# Designing a minibinder for a bL12 C-terminal domain-containing protein

The target is the large ribosomal subunit protein bL12 C-terminal domain-containing protein from Pseudomonadota.

Target sequence: MTDEVLFRVILQGYKPDKGTYYVEQDLAKLFKIEPAKAKKLLASAPCTLKDNLSEASALRYKAAVEQTGARCEIEDNRYDFSGLSIQ

Starting binder sequence: NNHMSKAEKRRARLRLLVRILKMLKRIVRKFKKDVEAGRAKLGAKTVLRRAKEHYVELEKELKKYDLSDSTKNDLETIRKMLDDIQKRLN

In silico complex, binder last:
């Protein structure tokens, strides 16, 4: 089967149970970026963090992101909404 | 510099919205079949949320026009499919 890279991970923001400073620090460490960039990334949610992932990779990626105290969701890429924008 | 009348712009907008509605119907129909067959499970709640968001926005815009029976039927069909999918994912 060649449909294994069907998923993307969408950053949704902070979980309510951890201080925002600590989430930003941990997310920065996870992505090896500066905390200021992690803060900007969280402020721009919802945003795509990674796409073209297998099911297993998407689950691992989501788990890693959520361990920082950030919230994210997995999206199934088989359904292309890109042409549906209303101006 | 206004080469299209307001009436022409309005008709073009309606045609675009109807085209988008038909695209949404096709996507939701495929998604419903995949959910029912067990082919779509991981990430399906996110797909459903996005589909509902597009439906609500599109319905709001379409309400500004006198709609054909076909367009009204498409709106109802999509709404029912989204409800069916929601029940399956709950």
């Amino acid at each position: 089967m060649t449909d294994e890279v069907l998923f993307r991970v969408i950053l949704q923001g902070y979980k309510p149970d951890k201080g925002t400073y600590y989430v930003e620090q941990d997310l920065a460490k996870l992505f090896k970026i500066e905390p200021a960039k992690a803060k900007k990334l969280l402020a721009s949610a919802p945003c795509t963090l990674k796409d073209n992932l297998s099911e297993a990779s998407a689950l691992r990626y989501k788990a890693a992101v959520e361990q920082t105290g950030a919230r994210c969701e997995i999206e199934d890429n088989r359904y292309d909404f890109s042409g549906l924008s209303i101006q | 510099n206004n080469h299209m009348s307001k009436a022409e712009k309005r008709r073009a907008r309606l045609r675009l919205l109807v085209r988008i509605l038909k695209m949404l119907k096709r996507i939701v129909r495929k998604f419903k079949k995949d959910v029912e067959a067990g082919r779509a499970k991981l990430g399906a709640k996110t797909v459903l949320r996005r589909a509902k968001e597009h439906y609500v926005e599109l319905e709001k815009e379409l309400k500004k026009y006198d709609l054909s029976d076909s367009t009204k039927n498409d709106l109802e069909t999509i709404r029912k499919m989204l409800d069916d999918i929601q029940k399956r994912l709950n």

Every structure and binding outcome here is a computed prediction, not a measurement.

## The second helix and its neighbors

The binder's Glu61 rests against the target's Ile86. Would a mutant changing glutamate 61 to aspartate be preferred over the reference, the best design so far?

Prediction: No; neither binds better. The shorter side chain hardly reaches Ile86, and a few hydrogen bonds disappear elsewhere, suggesting that this contact contributes little.

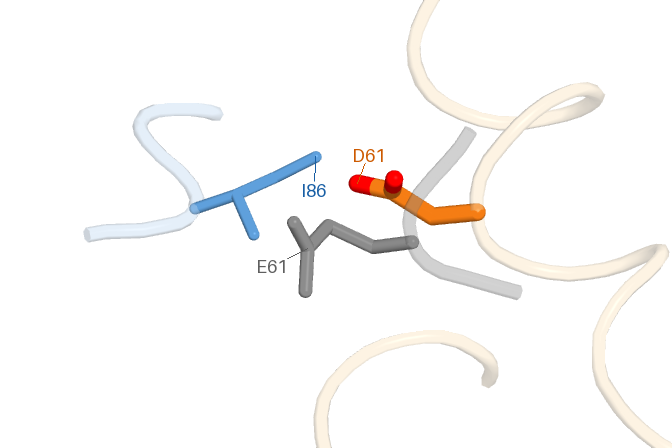
Glutamate 61 to aspartate beside Ile86, with the old side chain gray, the new one orange and target residues blue. Only one of the repeated predictions is pictured each time, with dashes for its possible hydrogen bonds; only those that persist from model to model count as bonds in the text.

The binder's Arg50 forms a salt bridge with the target's Glu75, lies against Phe81 and sits near the like-charged Arg8, while its Glu57 touches Ile86. Does changing arginine 50 to valine and glutamate 57 to isoleucine weaken or strengthen binding?

Prediction: Neither; it holds steady. Val50 keeps only Phe81, and Ile57 just grazes Ile86. Losing the salt bridge may be offset by relief from charge repulsion.

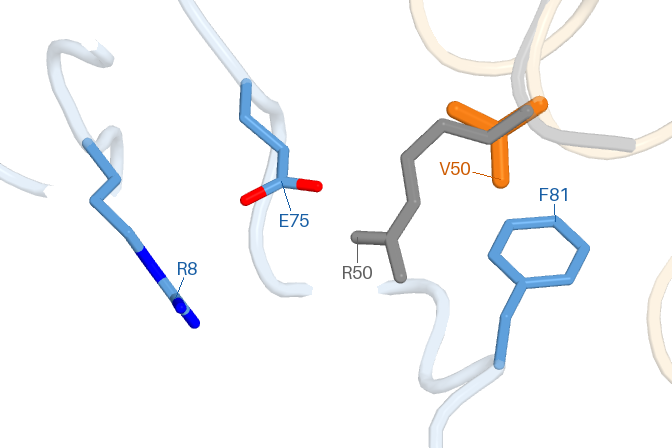
Arginine 50 to valine, with the target's Arg8, Glu75 and Phe81.

The binder's Ile27 contacts the target's Phe81 and Leu84, and its Thr46 touches Glu75 and hydrogen-bonds to Glu73 and the Ile74 backbone. Suppose we change isoleucine 27 to leucine and threonine 46 to leucine. Is that an upgrade?

Prediction: Yes, an upgrade, and this mutant becomes the reference. Leu27 keeps Phe81, Leu46 lies against Ile10 and Glu75, and the binder's Gly43 and His54 gain hydrogen bonds to the target backbone. Covering the target's strands with a nonpolar side chain may outweigh threonine's bonds, though either mutation could be responsible.

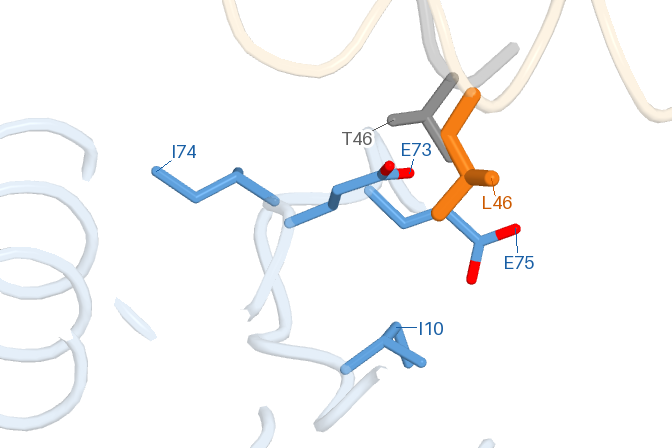
Threonine 46 to leucine, with the target's Ile10, Glu73, Ile74 and Glu75.

## Around the target's Tyr79 and Phe7

On the binder's first helix, Phe31 presses against the target's Tyr79, which Lys30 only brushes. Would changing lysine 30 to glycine and phenylalanine 31 to threonine give a preferred binder?

Prediction: No, the reference binds far better. The mutant has no reliable modelled placement on the target. Threonine removes an aromatic partner for Tyr79 and glycine tends to loosen helices, so both may hurt.

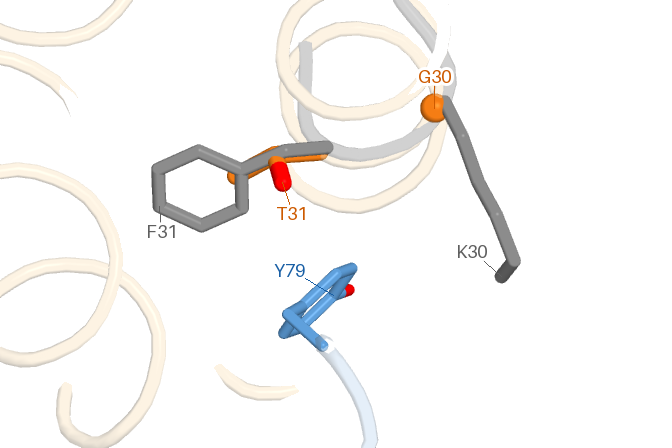
Lysine 30 to glycine and phenylalanine 31 to threonine near the target's Tyr79, with the mutant laid onto the reference's pose.

The binder's loop residue Leu42 nestles among the target's Phe7, Glu55, Leu59 and Ile74, and its Ala51 meets Phe81. Does changing leucine 42 to serine and alanine 51 to tryptophan weaken or strengthen binding?

Prediction: It weakens greatly, and no trustworthy complex emerges. Serine probably leaves a largely hydrophobic pocket unfilled, while tryptophan may crowd Phe81.

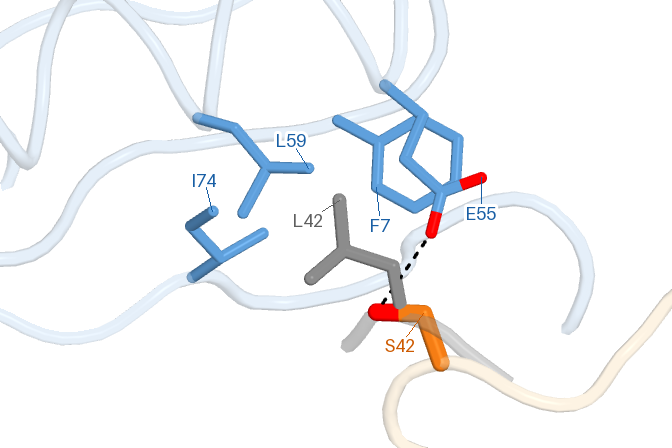
Leucine 42 to serine, with the target's Phe7, Glu55, Leu59 and Ile74.

Return to the binder's Phe31, against the target's Tyr79. Suppose we change only phenylalanine 31 to leucine. Would that be an upgrade?

Prediction: No, a downgrade. Leucine still reaches Tyr79, but the binder loses its Gly43 backbone bond to Asp76 and its Ala51 contact with Phe81. A broad, nonpolar ring seems to seat this region better.

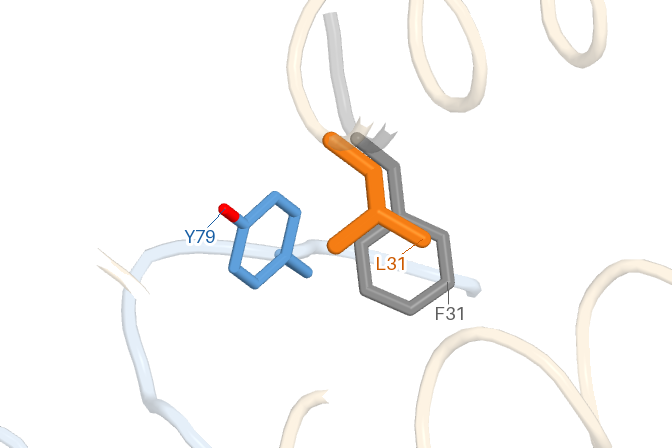
Phenylalanine 31 to leucine, beside the target's Tyr79.

## Along the two helices and their connecting loop

The binder's Glu57 leans on the target's Ile86. Would changing glutamate 57 to aspartate be preferred?

Prediction: No; the two bind about equally. Aspartate scarcely touches Ile86 and nothing else changes, so this contact looks dispensable.

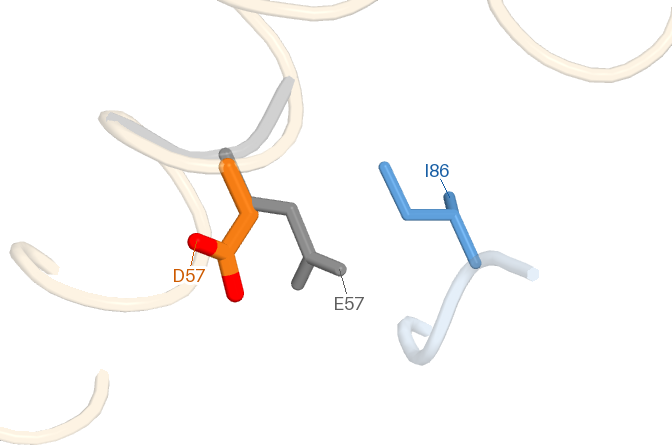
Glutamate 57 to aspartate, beside the target's Ile86.

The binder's Leu42 fills the pocket by the target's Phe7, and its Leu46 covers Ile10 and Glu75. Does changing leucine 42 to phenylalanine and leucine 46 to arginine weaken or strengthen binding?

Prediction: It weakens. Phe42 keeps the same pocket partners, while Arg46 touches only Ile74 and forms no salt bridge with the nearby glutamates. The Gly43 backbone bond also goes. Either a tighter squeeze in the pocket or lost nonpolar cover could explain this.

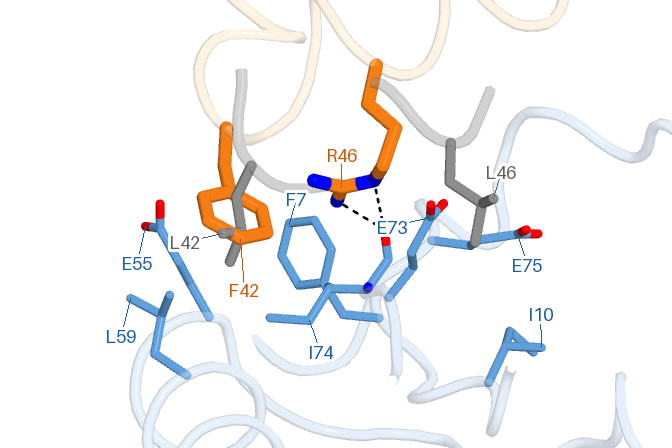
Leucine 42 to phenylalanine and leucine 46 to arginine, with target residues including Phe7, Ile10, Ile74 and Glu75.

The binder's Ile20 contacts the target's Leu84 and Ile86, and its Leu58 contacts Ile86. Suppose we change isoleucine 20 to leucine and leucine 58 to methionine. Is that an upgrade?

Prediction: No, more of a wash. Leu20 keeps only Leu84, while Met58 reaches both. This patch seems to accept different hydrophobic shapes.

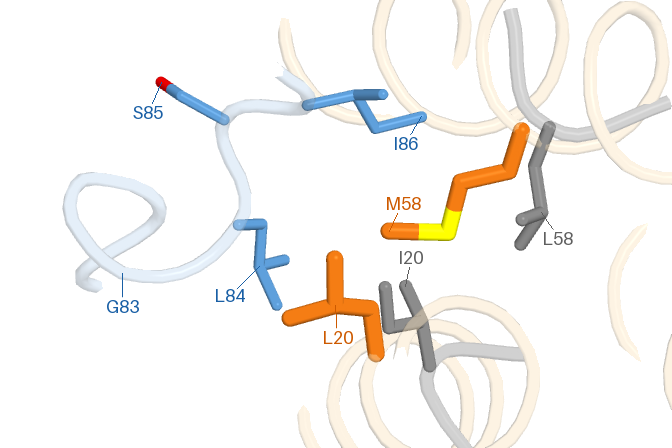
Isoleucine 20 to leucine and leucine 58 to methionine, with the target's Gly83, Leu84, Ser85 and Ile86.

The binder's Phe31 sits on the target's Tyr79, and its Ala40 skims Asp76, Arg78 and Tyr79. Would changing phenylalanine 31 to histidine and alanine 40 to glycine be preferred?

Prediction: No, the reference binds better. His31 still meets Tyr79, but the binder's loop loses its backbone bonds to Arg78 and Asp76. A more polar ring, a floppier loop, or both may be at fault.

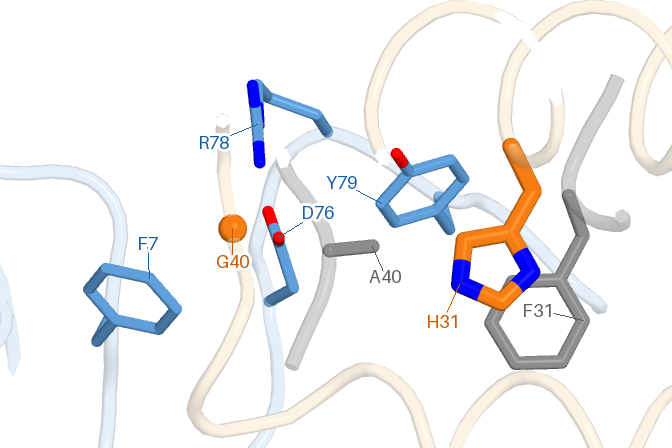
Phenylalanine 31 to histidine and alanine 40 to glycine, with the target's Phe7, Asp76, Arg78 and Tyr79.

The binder's Arg50 still pairs with the target's Glu75 and lies against Phe81. Does changing arginine 50 to tyrosine weaken or strengthen binding?

Prediction: It strengthens, making this mutant the reference. Tyrosine touches both residues and hydrogen-bonds to Glu75. It likely gains by offering Phe81 an aromatic neighbor while still satisfying the carboxylate, a combination that neither arginine nor valine provides.

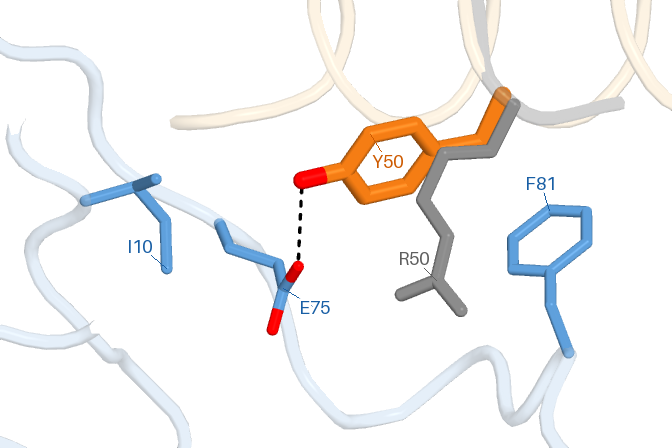
Arginine 50 to tyrosine, with the target's Ile10, Glu75 and Phe81.

The binder's Leu27 now spans the target's Tyr79 and Phe81, and its Leu42 remains in the Phe7 pocket. Suppose we change leucine 27 to tyrosine and leucine 42 to tryptophan. Is that an upgrade?

Prediction: No, a steep downgrade, with no dependable bound arrangement. Either site may lack room for a large ring.

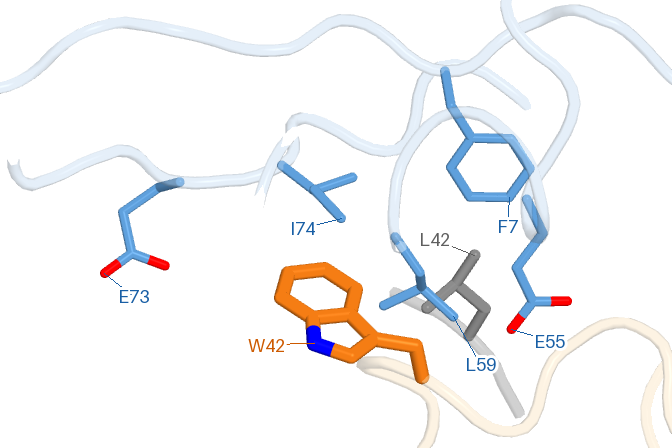
Leucine 42 to tryptophan, with the target's Phe7, Glu55, Leu59, Glu73 and Ile74.

## Facing the target from Glu73 to Phe81

The binder's Arg39 hydrogen-bonds through its backbone to the target's Arg78, which neighboring Ala40 lightly touches. Would changing arginine 39 to tyrosine and alanine 40 to glycine be preferred?

Prediction: No, the reference binds far better. Tyr39 reaches Val5 and hydrogen-bonds to Asp76 and Arg78, but Gly40 has no stable contact, and the binder's Leu42 loses Phe7 and Ile74. The loop may gain its new contacts at the cost of its seat in the pocket.

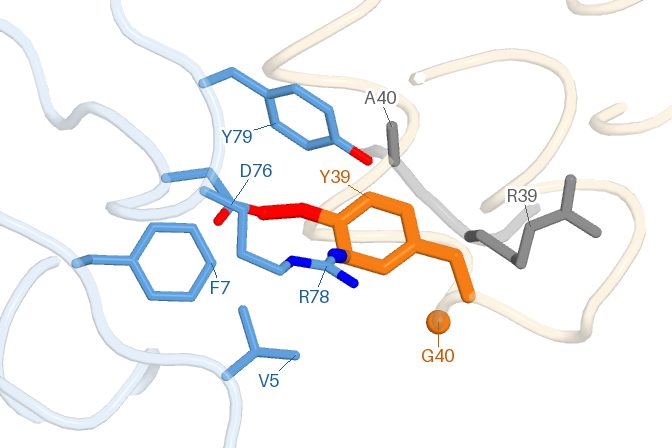
Arginine 39 to tyrosine and alanine 40 to glycine, with the target's Val5, Phe7, Asp76, Arg78 and Tyr79.

The binder's Val47 contacts the target's Asp76, Tyr79 and Phe81, and its Glu57 contacts Ile86. Does changing valine 47 to threonine and glutamate 57 to proline weaken or strengthen binding?

Prediction: It strengthens, and both mutations enter the reference. Thr47 keeps the two aromatic partners, Pro57 hardly meets Ile86, and the binder's His54 gains a hydrogen bond to the Phe81 backbone. Proline often bends helices, so a subtle repositioning may contribute.

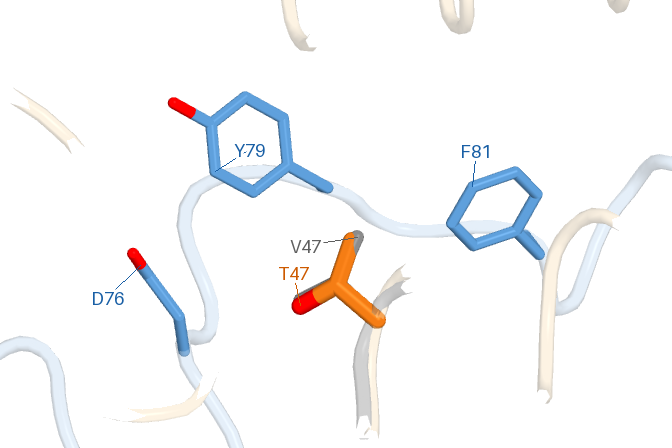
Valine 47 to threonine, with the target's Asp76, Tyr79 and Phe81.

The binder's Thr47 lies against the target's Tyr79 and Phe81. Suppose we change threonine 47 to valine, keeping Pro57. Is that an upgrade?

Prediction: No, a downgrade. Valine touches the same rings, but the His54 bond to Phe81 disappears. Threonine therefore helps in this setting, although its direct contacts do not explain why.

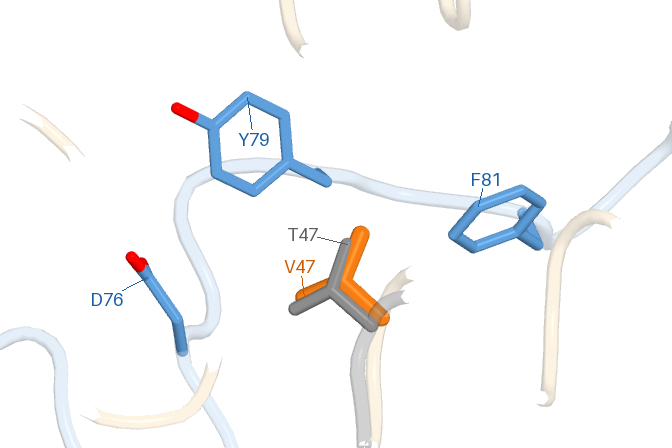
Threonine 47 to valine, with the target's Asp76, Tyr79 and Phe81.

Take the binder's Thr47 again, against those rings, along with its Arg39, backbone-bonded to the target's Arg78. Would changing arginine 39 to threonine and threonine 47 to methionine be preferred?

Prediction: No; neither binds better. Thr39 preserves the backbone bond. Met47 adds Glu75 and Asp76, while the binder's Tyr50 loses Phe81, perhaps an even trade. Position 47 apparently can do without a hydroxyl.

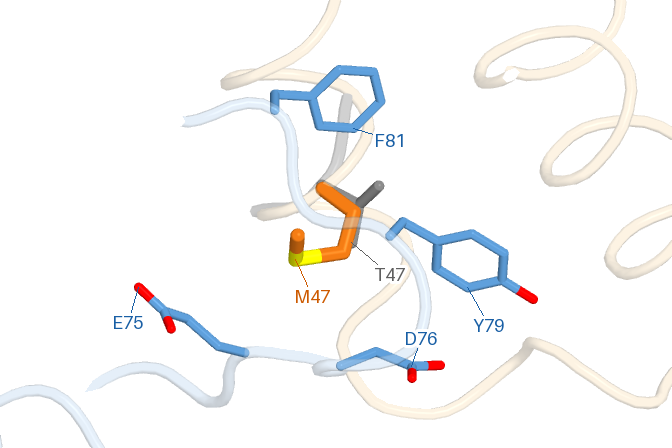
Threonine 47 to methionine, with the target's Glu75, Asp76, Tyr79 and Phe81.

Beside the binder's Arg39 and its bond to the target's Arg78, Ala40 now rests on Tyr79. Does changing arginine 39 to asparagine and alanine 40 to tryptophan weaken or strengthen binding?

Prediction: It weakens sharply. Asn39 retains the bond, but Trp40 leaves Tyr79 and only grazes Arg78, and the binder's Tyr50 and His54 lose their bonds to Glu75 and Phe81. Tryptophan's bulk is a plausible cause, though it is not tested alone.

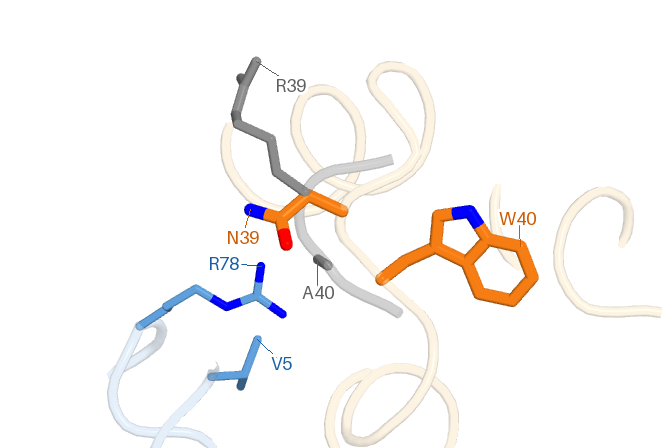
Arginine 39 to asparagine and alanine 40 to tryptophan near the target's Val5 and Arg78, with the reference laid onto the mutant's pose.

The binder's Leu27 covers the target's Tyr79 and Phe81, and its Leu46 lies across Glu73 and Glu75. Suppose we change leucine 27 to glutamate and leucine 46 to glycine. Is that an upgrade?

Prediction: No, a large downgrade. Glu27 hydrogen-bonds to the Asp80 backbone but loses Tyr79, Gly46 barely reaches the strand, and the binder's Tyr50 loses its bond to Glu75. Placing a charge against Phe81 and stripping away nonpolar cover probably both cost.

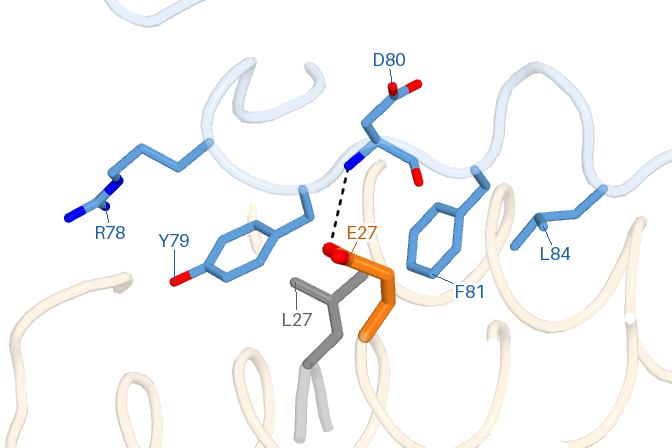
Leucine 27 to glutamate, with the target's Arg78, Tyr79, Asp80, Phe81 and Leu84.

## The interface as a whole

The best design carries isoleucine 27 to leucine, threonine 46 to leucine, valine 47 to threonine, arginine 50 to tyrosine and glutamate 57 to proline. It has a confidently modelled interface and is predicted to bind far better than the starting design.

Final binder sequence: NNHMSKAEKRRARLRLLVRILKMLKRLVRKFKKDVEAGRAKLGAKLTLRYAKEHYVPLEKELKKYDLSDSTKNDLETIRKMLDDIQKRLN

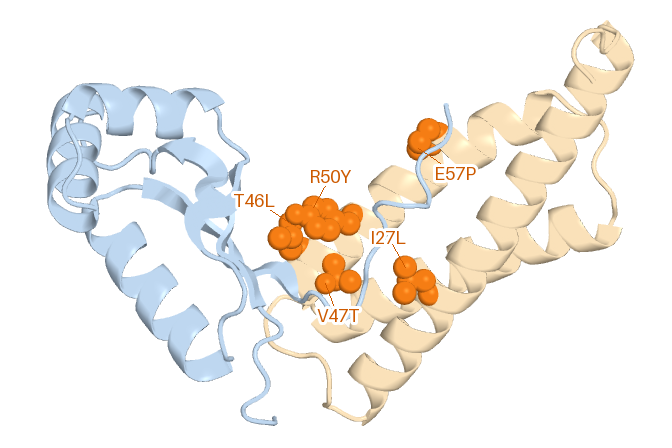
The final complex, with the target pale blue, the binder pale orange and the side chains that differ from the start as orange spheres.

The predictions favor a binder that surrounds the target's Tyr79 and Phe81, with phenylalanine at 31, leucine at 27, threonine rather than valine at 47, and a tyrosine at 50 that also bonds to Glu75. The binder's Asp34, Arg49 and His54 supply polar contacts to Tyr79, Glu73 and the Phe81 backbone, though none is tested by mutation.

On evidence from paired mutations, they also favor leucine at binder position 42 in the Phe7 pocket, leucine at 46 over the strand, and alanine at 40 and 51. Toward the target's Leu84 and Ile86, hydrophobic positions 20 and 58 tolerate similar side chains, and 57 and 61 appear to offer little through direct contact.

The predictions argue against large rings at 27, 40, 42 or 51, serine in the pocket, charge at 27 or 46, and glycine at 30, 40 or 46, with the caution that each of these appears only alongside another mutation.